# Shaping a Minibinder for the Small Subunit of Nitrite Reductase

The starting design was a 75-residue minibinder whose three helices lay against the loops and strands of its target, the small subunit of nitrite reductase (NAD(P)H).

The target sequence: MNTHVKTPVWIDVGAVTDVPRRGARRVPSPQGDIAIFRTGDGDVFALMDKCPHKGGPLSEGIVHGRAVTCPLHAWNIDLATGEAMGADKGKGCAPVVALRVEDGRLLLSLDGNL

The starting binder: SEEEEIERRAREHFLRLAPLSVEVAKRAKEKGKDEKETLREYRDGRRKRLKATSNPLLRAVHKRMIAFLERLIAQ

In silico complex, binder last:
Amino acid sequence: MNTHVKTPVWIDVGAVTDVPRRGARRVPSPQGDIAIFRTGDGDVFALMDKCPHKGGPLSEGIVHGRAVTCPLHAWNIDLATGEAMGADKGKGCAPVVALRVEDGRLLLSLDGNL
Amino acid sequence: SEEEEIERRAREHFLRLAPLSVEVAKRAKEKGKDEKETLREYRDGRRKRLKATSNPLLRAVHKRMIAFLERLIAQ
């Protein structure tokens, strides 16, 4: 019996401190790897770990400000929206993954609509 | 100094990114793409971004990666 359409299930995937500042941590999921980024200021964001250009692993990129530079062709991706920036604006986005921080823990929603 | 720290961080990123570029180019070859042309695409993308950014860390990383990719392309 279907209990509720799109009821989010929050999964604890680790501590915020497991994510290096200006870095990322990769989390596997049935829909593909997820990159969780942490900025120099300590804010966290989650995107699917696949650059919208040609699929480069964003988790291996360089986190700067509130963006990540893809490791392959160096597109800049906005961490909050997943959208390509600058000269590549409007050309694609990495899907945003729902992320919450509670008591220093990272919670992801993997309900298939990311 | 700040300049020394930037170069240290750029080297750390380069040491991680260079082998990743080689690995991904080899995987693209398995999908029928020419390996050298894939490396040229990576180099050209970094050249474009080097011209577009004033961020000193990113500039230092792009310069190191471009030099590395040019050596691979020339082999």

On the binder's first helix, R16 paired with the target's E60, while H13, L17, L20 and V24 covered a patch formed by target P57, E60, I62, P71 and L72. The second helix ran along target residues P71 to W75, with salt bridges from binder E41 to target K54 and from binder R49 to target D88. The third rested L58 and V61 on the target's I62.

All structures and binding effects here came from a prediction model, not from laboratory tests. Each variant was built on the best design so far, the template, and compared with it.

## 1. R46F

For the R46F variant, the predicted strength of binding shrank. R46, on the binder's second helix, had hydrogen-bonded to the backbone of target P71. Phenylalanine gave up that bond and lay against target L72 and A74. Elsewhere, binder R16 gained a hydrogen bond to the backbone of target G61, and binder L20 reached target L72. On this template, the gains apparently did not repay the loss.

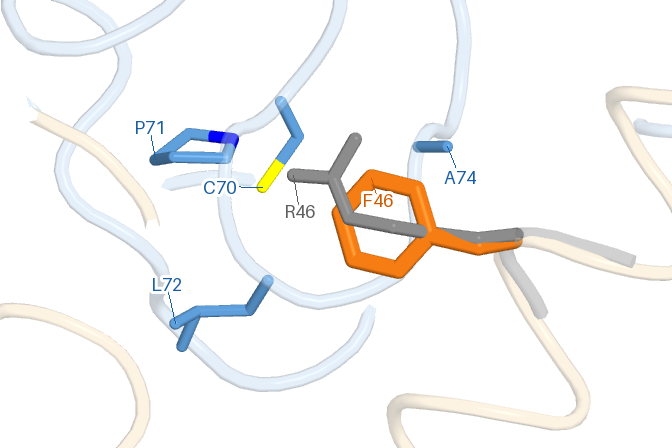
R46F beside target P71, L72 and A74, with the old side chain in gray, the new one in orange and target residues in blue. These views use one predicted model apiece and draw its polar contacts as dashes; only those that persist from model to model count as bonds in the text.

## 2. Y42M

With Y42M engineered into the binder, the target was predicted to find it a tighter partner. At this second-helix position, tyrosine and methionine both packed against target L72 and H73, so the contacts alone did not explain the gain. Perhaps a flexible, nonpolar chain settled there more easily than a rigid ring. Y42M entered the template.

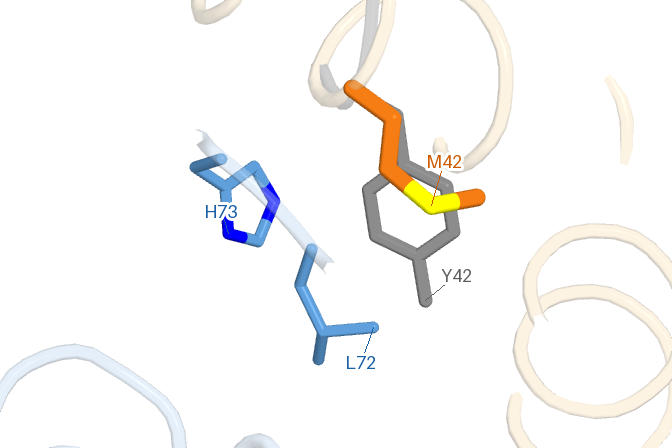
Y42M beside target L72 and H73.

## 3. R16P/L58F

The R16P/L58F variant was one to drop, predicted to bind far worse. Binder R16 had held target E60 by a salt bridge and a hydrogen bond to its backbone, and binder L58 had covered target I62 and H64. The variant could not be placed reliably on the target. Proline cannot make arginine's bonds and tends to break helices, while phenylalanine may have crowded its site, but neither replacement was tested alone.

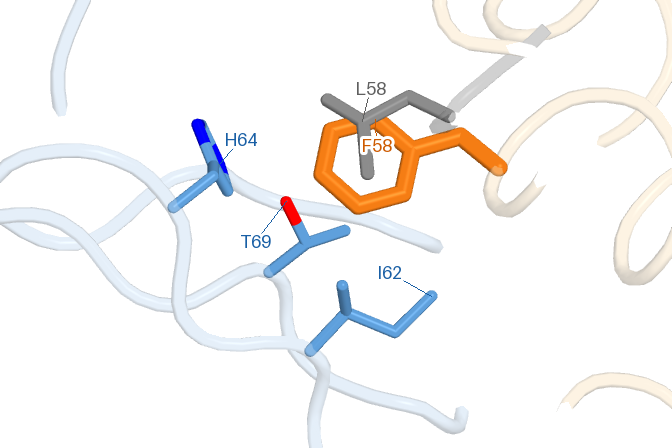
L58F beside target I62, H64 and T69.

## 4. K33A/R46E

For the K33A/R46E variant, the computed strength of binding shrank sharply, and no dependable arrangement of the complex emerged. Alanine removed a positive charge from a binder loop near target K54. Glutamate at binder position 46 could not donate the hydrogen bond that arginine had made to the backbone of target P71. That was a plausible cause, though the loop replacement may also have contributed.

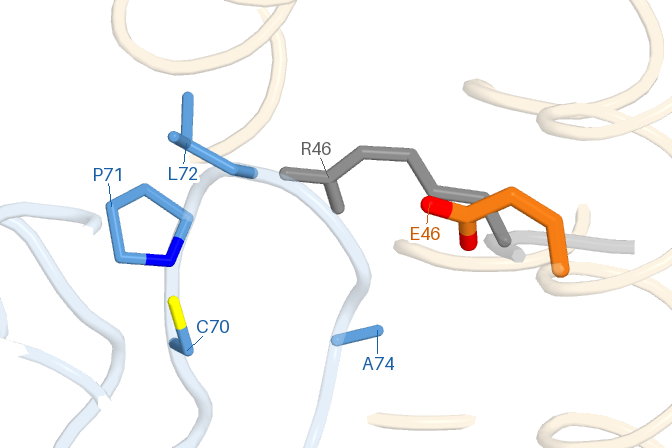
R46E beside target P71, L72 and A74.

## 5. R49K

With R49K built in, the target was expected to find the binder a much looser partner. On the second helix, lysine kept arginine's packing against target A74 and W75 and its salt bridge to target D88, but lost the hydrogen bond to the A74 backbone. Binder K48 also moved away from the like charge of target K91. The missing bond may have mattered on this template, where keeping the charge was not enough.

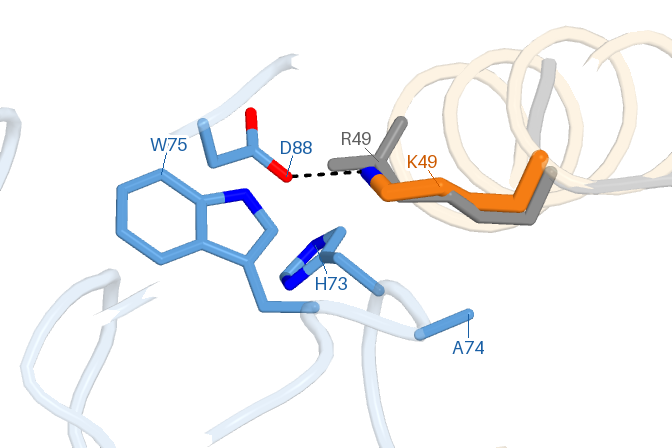
R49K beside target H73, A74, W75 and D88.

## 6. K33Q

The K33Q variant was dropped, with far worse modelled binding. The binder's loop lysine had sat close to target K54, and glutamine made no lasting contact with the target. Separating like charges would ordinarily seem helpful, so the contacts did not explain this result.

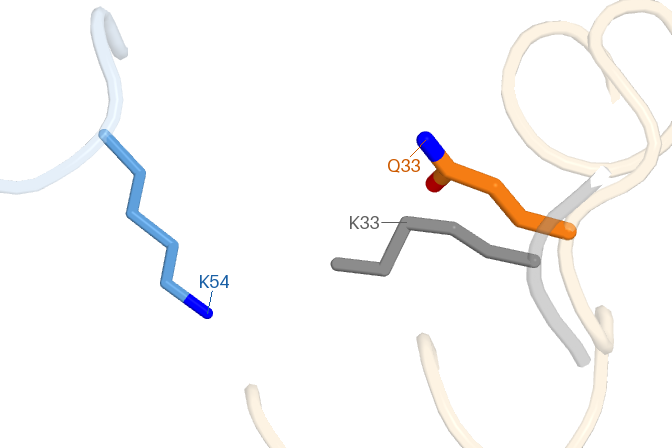
K33Q beside target K54.

## 7. G45A/R46H

For the G45A/R46H variant, the predicted strength of binding fell steeply. On the second helix, G45 had only grazed target H73, while its neighbor R46 had bonded to the backbone of target P71. After the replacements, the binder's placement was uncertain. The added methyl group may have lacked room, or histidine may have been too short to reach that backbone.

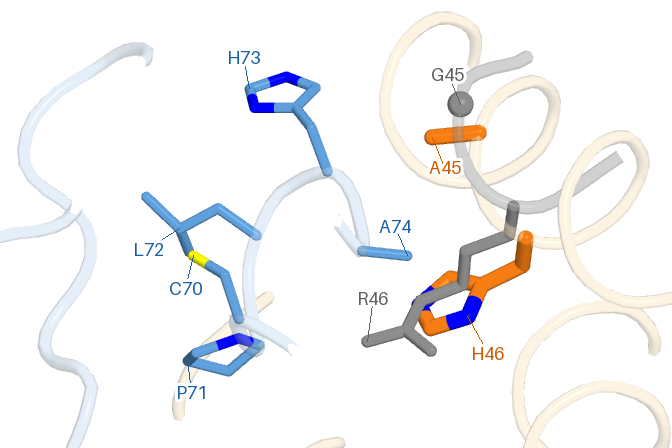
G45A/R46H beside target P71, L72, H73 and A74.

## 8. K33R/L57E

With K33R/L57E engineered in, the target was predicted to find the binder an essentially unchanged partner. Arginine kept the binder loop positive but made no steady contact, even with target K54. On the third helix, glutamate brushed target I62 as lightly as leucine had. Both replacements seemed tolerable at the rim, although opposing effects could have cancelled. Neither was carried forward.

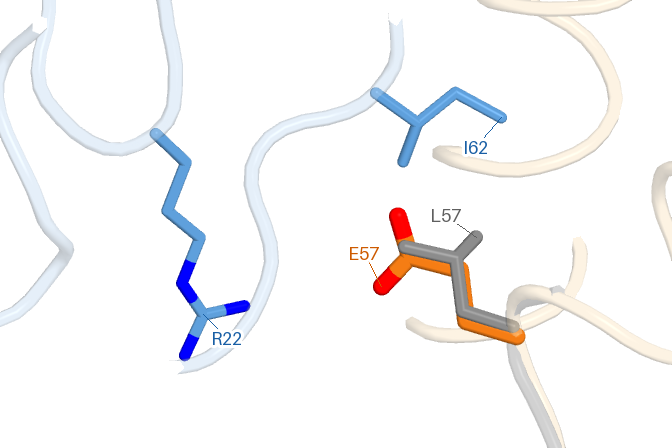
L57E beside target R22 and I62.

## 9. G45H/R49T

The G45H/R49T variant was set aside, computed to bind far worse. Histidine packed against target H73, and binder R46 gained contact with target A74. Threonine kept the packing and backbone hydrogen bond at A74, but reached neither W75 nor D88 on the target. Losing the long, positive side chain may have been costly, as may adding bulk where glycine had been.

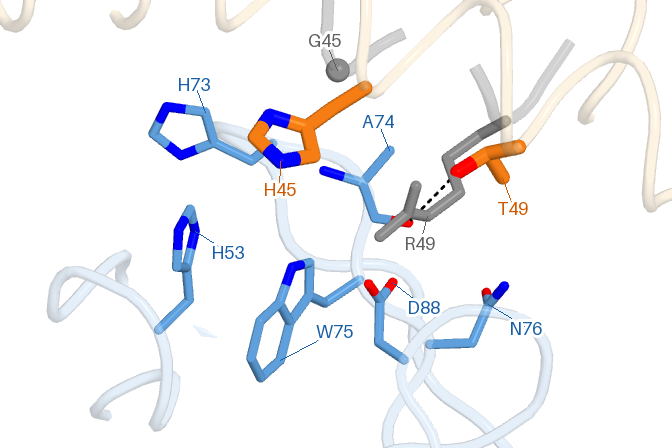
G45H/R49T beside target H73, A74, W75 and D88.

## 10. L20N

For the L20N variant, the modelled strength of binding shrank greatly. From the first helix, leucine had spanned target P57, E60 and P71. Asparagine exchanged that packing for a hydrogen bond to E60. Proline rings offer a largely nonpolar surface, and a polar bond competing with water was probably poor compensation for uncovering them.

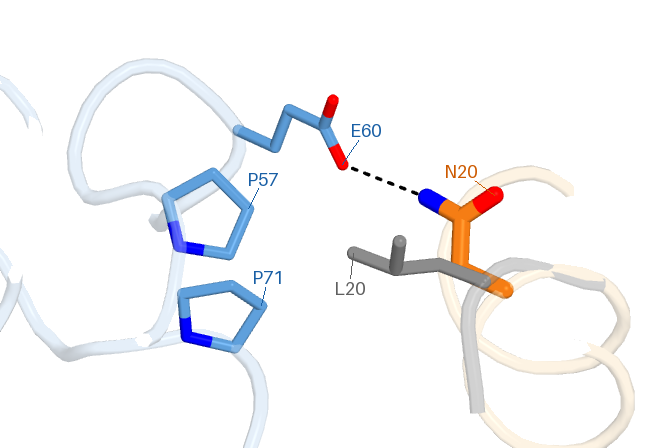
L20N beside target P57, E60 and P71.

## 11. H62T

Once H62T was introduced, the target was expected to find the binder a far looser partner. This third-helix histidine had made only glancing contact with target T69 and A74, and threonine made none that lasted. So small a change in contact hardly explained the result. Threonine's branching near the backbone may have unsettled the helix.

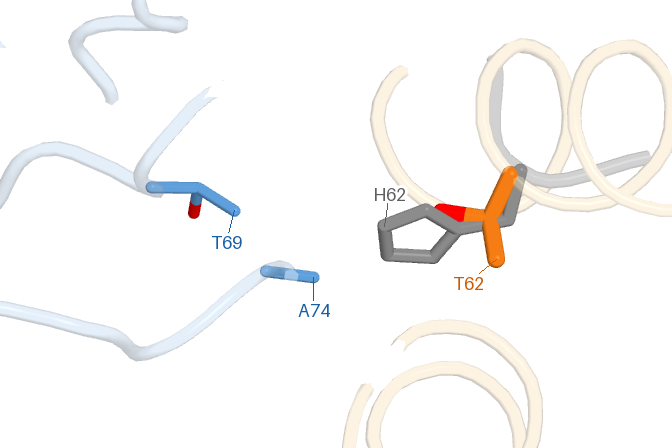
H62T beside target T69 and A74.

## 12. R46Q

The R46Q variant was another to drop, predicted to bind much worse. Glutamine lost the hydrogen bond to the backbone of target P71 and merely skimmed P71, L72 and A74. Binder R9 gained packing against target R22, without rescuing the variant. Position 46 seemed to need a definite interaction, and glutamine supplied neither a bond nor close packing.

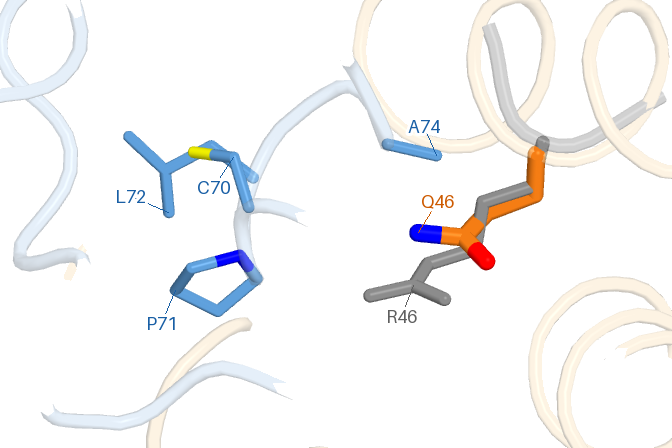
R46Q beside target P71, L72 and A74.

## 13. R16Y

For the R16Y variant, the computed strength of binding dropped sharply, and the binder had no well-defined position on the target. Tyrosine lacked the positive charge that had paired with target E60, and its rigid ring was unlikely to reproduce the bond to that residue's backbone. Made alone, this replacement suggested that R16 anchored the binder's first helix.

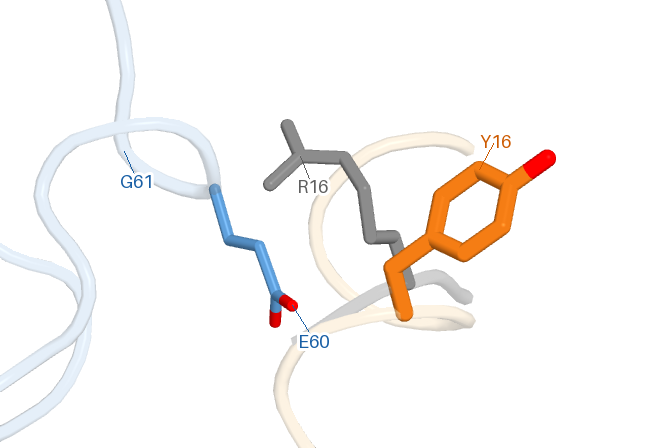
R16Y beside target E60 and G61.

## 14. R46F

With R46F engineered into the template that carried M42, the target was predicted to find it a tighter partner. Phenylalanine again traded the bond to target P71 for packing on target L72 and A74, and binder R16 again reached the backbone of target G61. This time, binder R49 also shifted its hydrogen bond from the backbone of target A74 to that of H73.

The only sequence difference from variant 1 was methionine for tyrosine at binder position 42, one helical turn away. The slimmer neighbor may have let the new ring settle. R46F joined Y42M in the template.

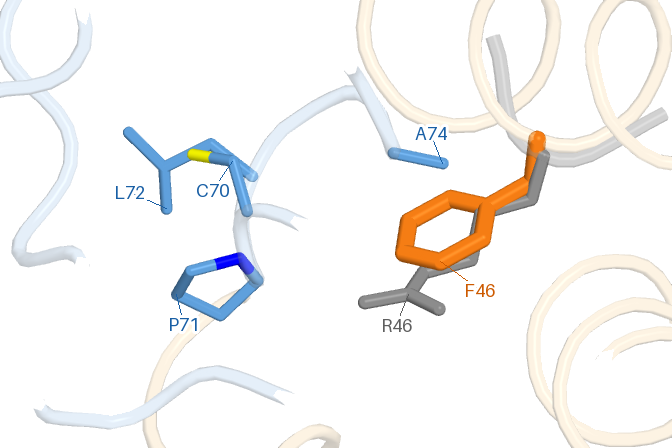
R46F beside target P71, L72 and A74.

## 15. L17K

The L17K variant was discarded, with far weaker predicted binding. This first-helix leucine had rested on target P71, and with lysine there, no trustworthy bound structure was obtained. The likely difficulty was pressing a charged group against a nonpolar ring, away from water.

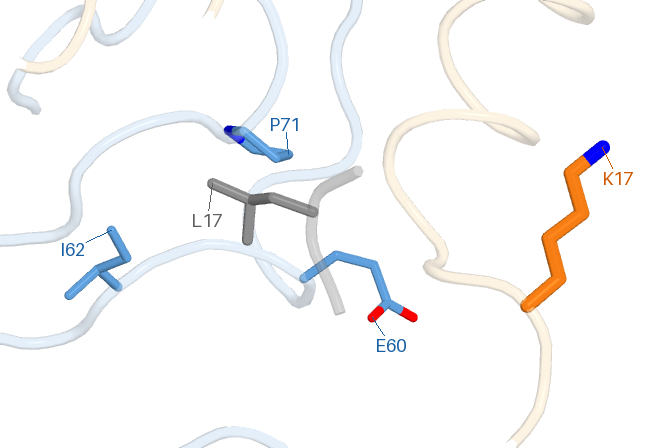
L17K, with the variant laid onto the earlier design's pose, beside target E60, I62 and P71.

## 16. K48R

For the K48R variant, the expected strength of binding shrank. On the second helix, lysine had sat near target K91, whereas arginine lightly touched target H73, W75 and D88. Binder R49 switched its hydrogen bond from the backbone of target H73 back to A74, and binder K33 left the vicinity of target K54. The larger group may have disturbed its neighbor without making a firm contact itself.

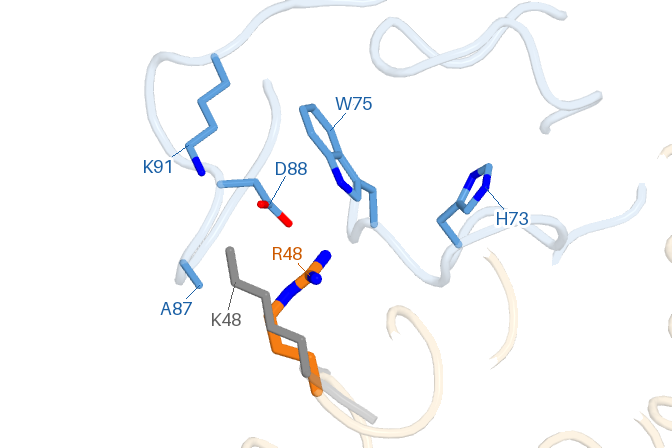
K48R beside target H73, W75, D88 and K91.

## 17. F46A/H62F

With F46A/H62F built in, the target was predicted to find the binder a much looser partner. Alanine surrendered the packing on target L72 and scarcely reached A74, while binder F62 packed against target I62, T69 and A74. Binder K48 gained a salt bridge to target D88, but binder R49 lost its bond to target H73. The new contacts apparently could not replace the ring at position 46, though F62 may have carried its own cost.

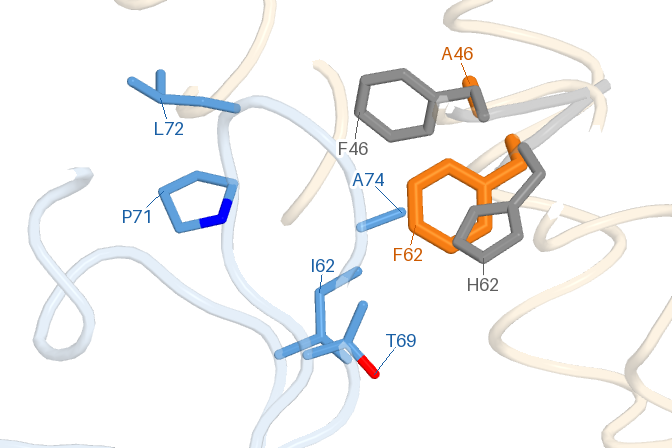
F46A/H62F beside target I62, T69, L72 and A74.

## 18. M42N/F46L

The M42N/F46L variant was dropped, modelled as binding far worse. Packing against target L72, H73 and A74 dwindled to light touches, and binder E41 lost its salt bridge to target K54. Contacts appeared elsewhere, including binder L57 on target I62 and binder L58 on target T69. Together, the smaller side chains seemed to loosen the second helix's hold and tip the binder toward its third.

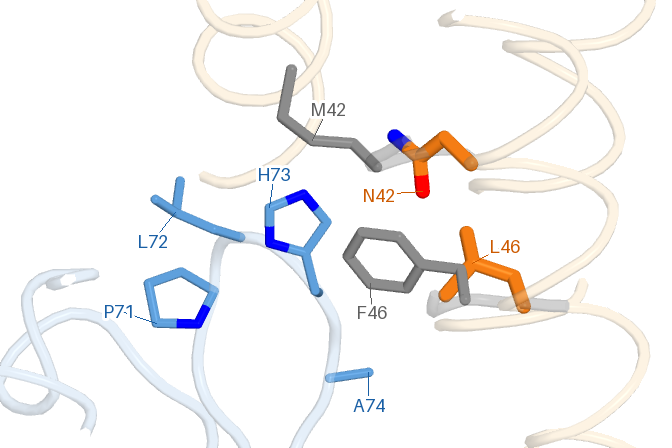
M42N/F46L beside target L72, H73 and A74.

## 19. E23R/R49K

For the E23R/R49K variant, the predicted strength of binding grew. Position 23, on the binder's first helix, made no stable target contact before or after. Lysine at 49 lost the hydrogen bond to the backbone of target H73, kept the contacts with target A74 and D88, and added packing on target W75.

R49K had fared badly alone in variant 5. Here F46 may have made a backbone bond less necessary, or E23R may have helped indirectly by changing the binder's charge, so neither replacement could take the credit. Both were kept.

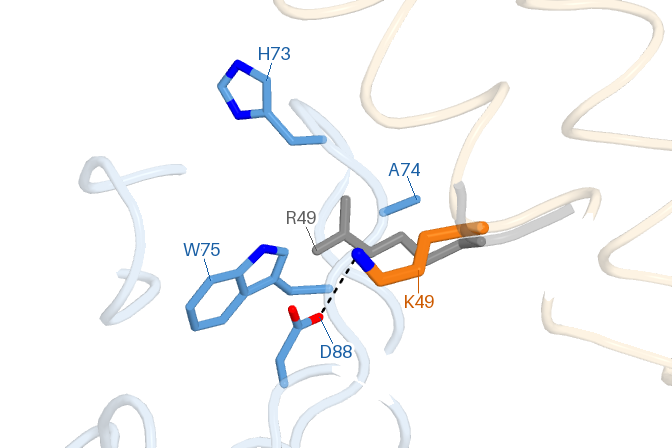
R49K beside target H73, A74, W75 and D88.

## What the target asked of a binder

The best design overall was E23R/Y42M/R46F/R49K. It was predicted to bind far better than the start, with a confidently modelled interface.

Its sequence: SEEEEIERRAREHFLRLAPLSVRVAKRAKEKGKDEKETLREMRDGFRKKLKATSNPLLRAVHKRMIAFLERLIAQ

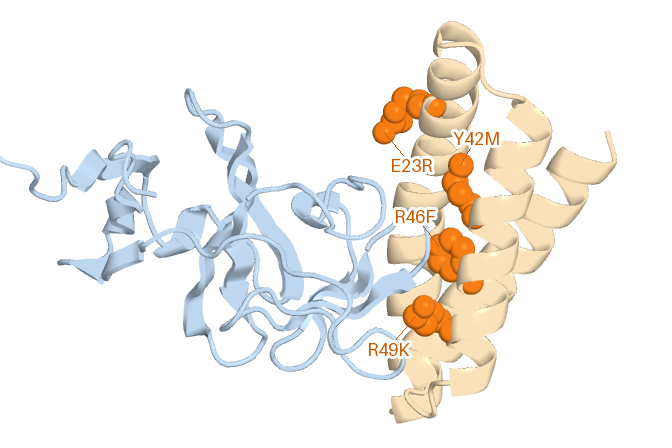
The whole final complex, with the target in pale blue, the binder in pale orange and the side chains that differ from the start as orange spheres.

The predictions favored nonpolar cover over the target's P71 to A74 stretch, flanked by polar anchors. On the binder's first helix, that meant leucines at 17 and 20 against target P71, and arginine at 16, which in the final design bonded to the backbone of target E60 and G61. On the second, it meant flexible methionine at 42 and, once that was present, phenylalanine at 46. Position 49 suited a long, positive side chain reaching target D88, with lysine favored only alongside F46 and R23. Binder E41 paired with target K54, and binder H13, L58 and V61 covered target I62, though none of these was varied alone.

The predictions disfavored polar or charged replacements for leucines 17 and 20, losing arginine at 16, and small or shorter polar side chains at 46. Variants that enlarged binder G45 also fared poorly, always in company with another replacement. Even the binder's lightly engaged K33, K48 and H62 were sensitive to change, so sparse contact did not make a position safe to replace.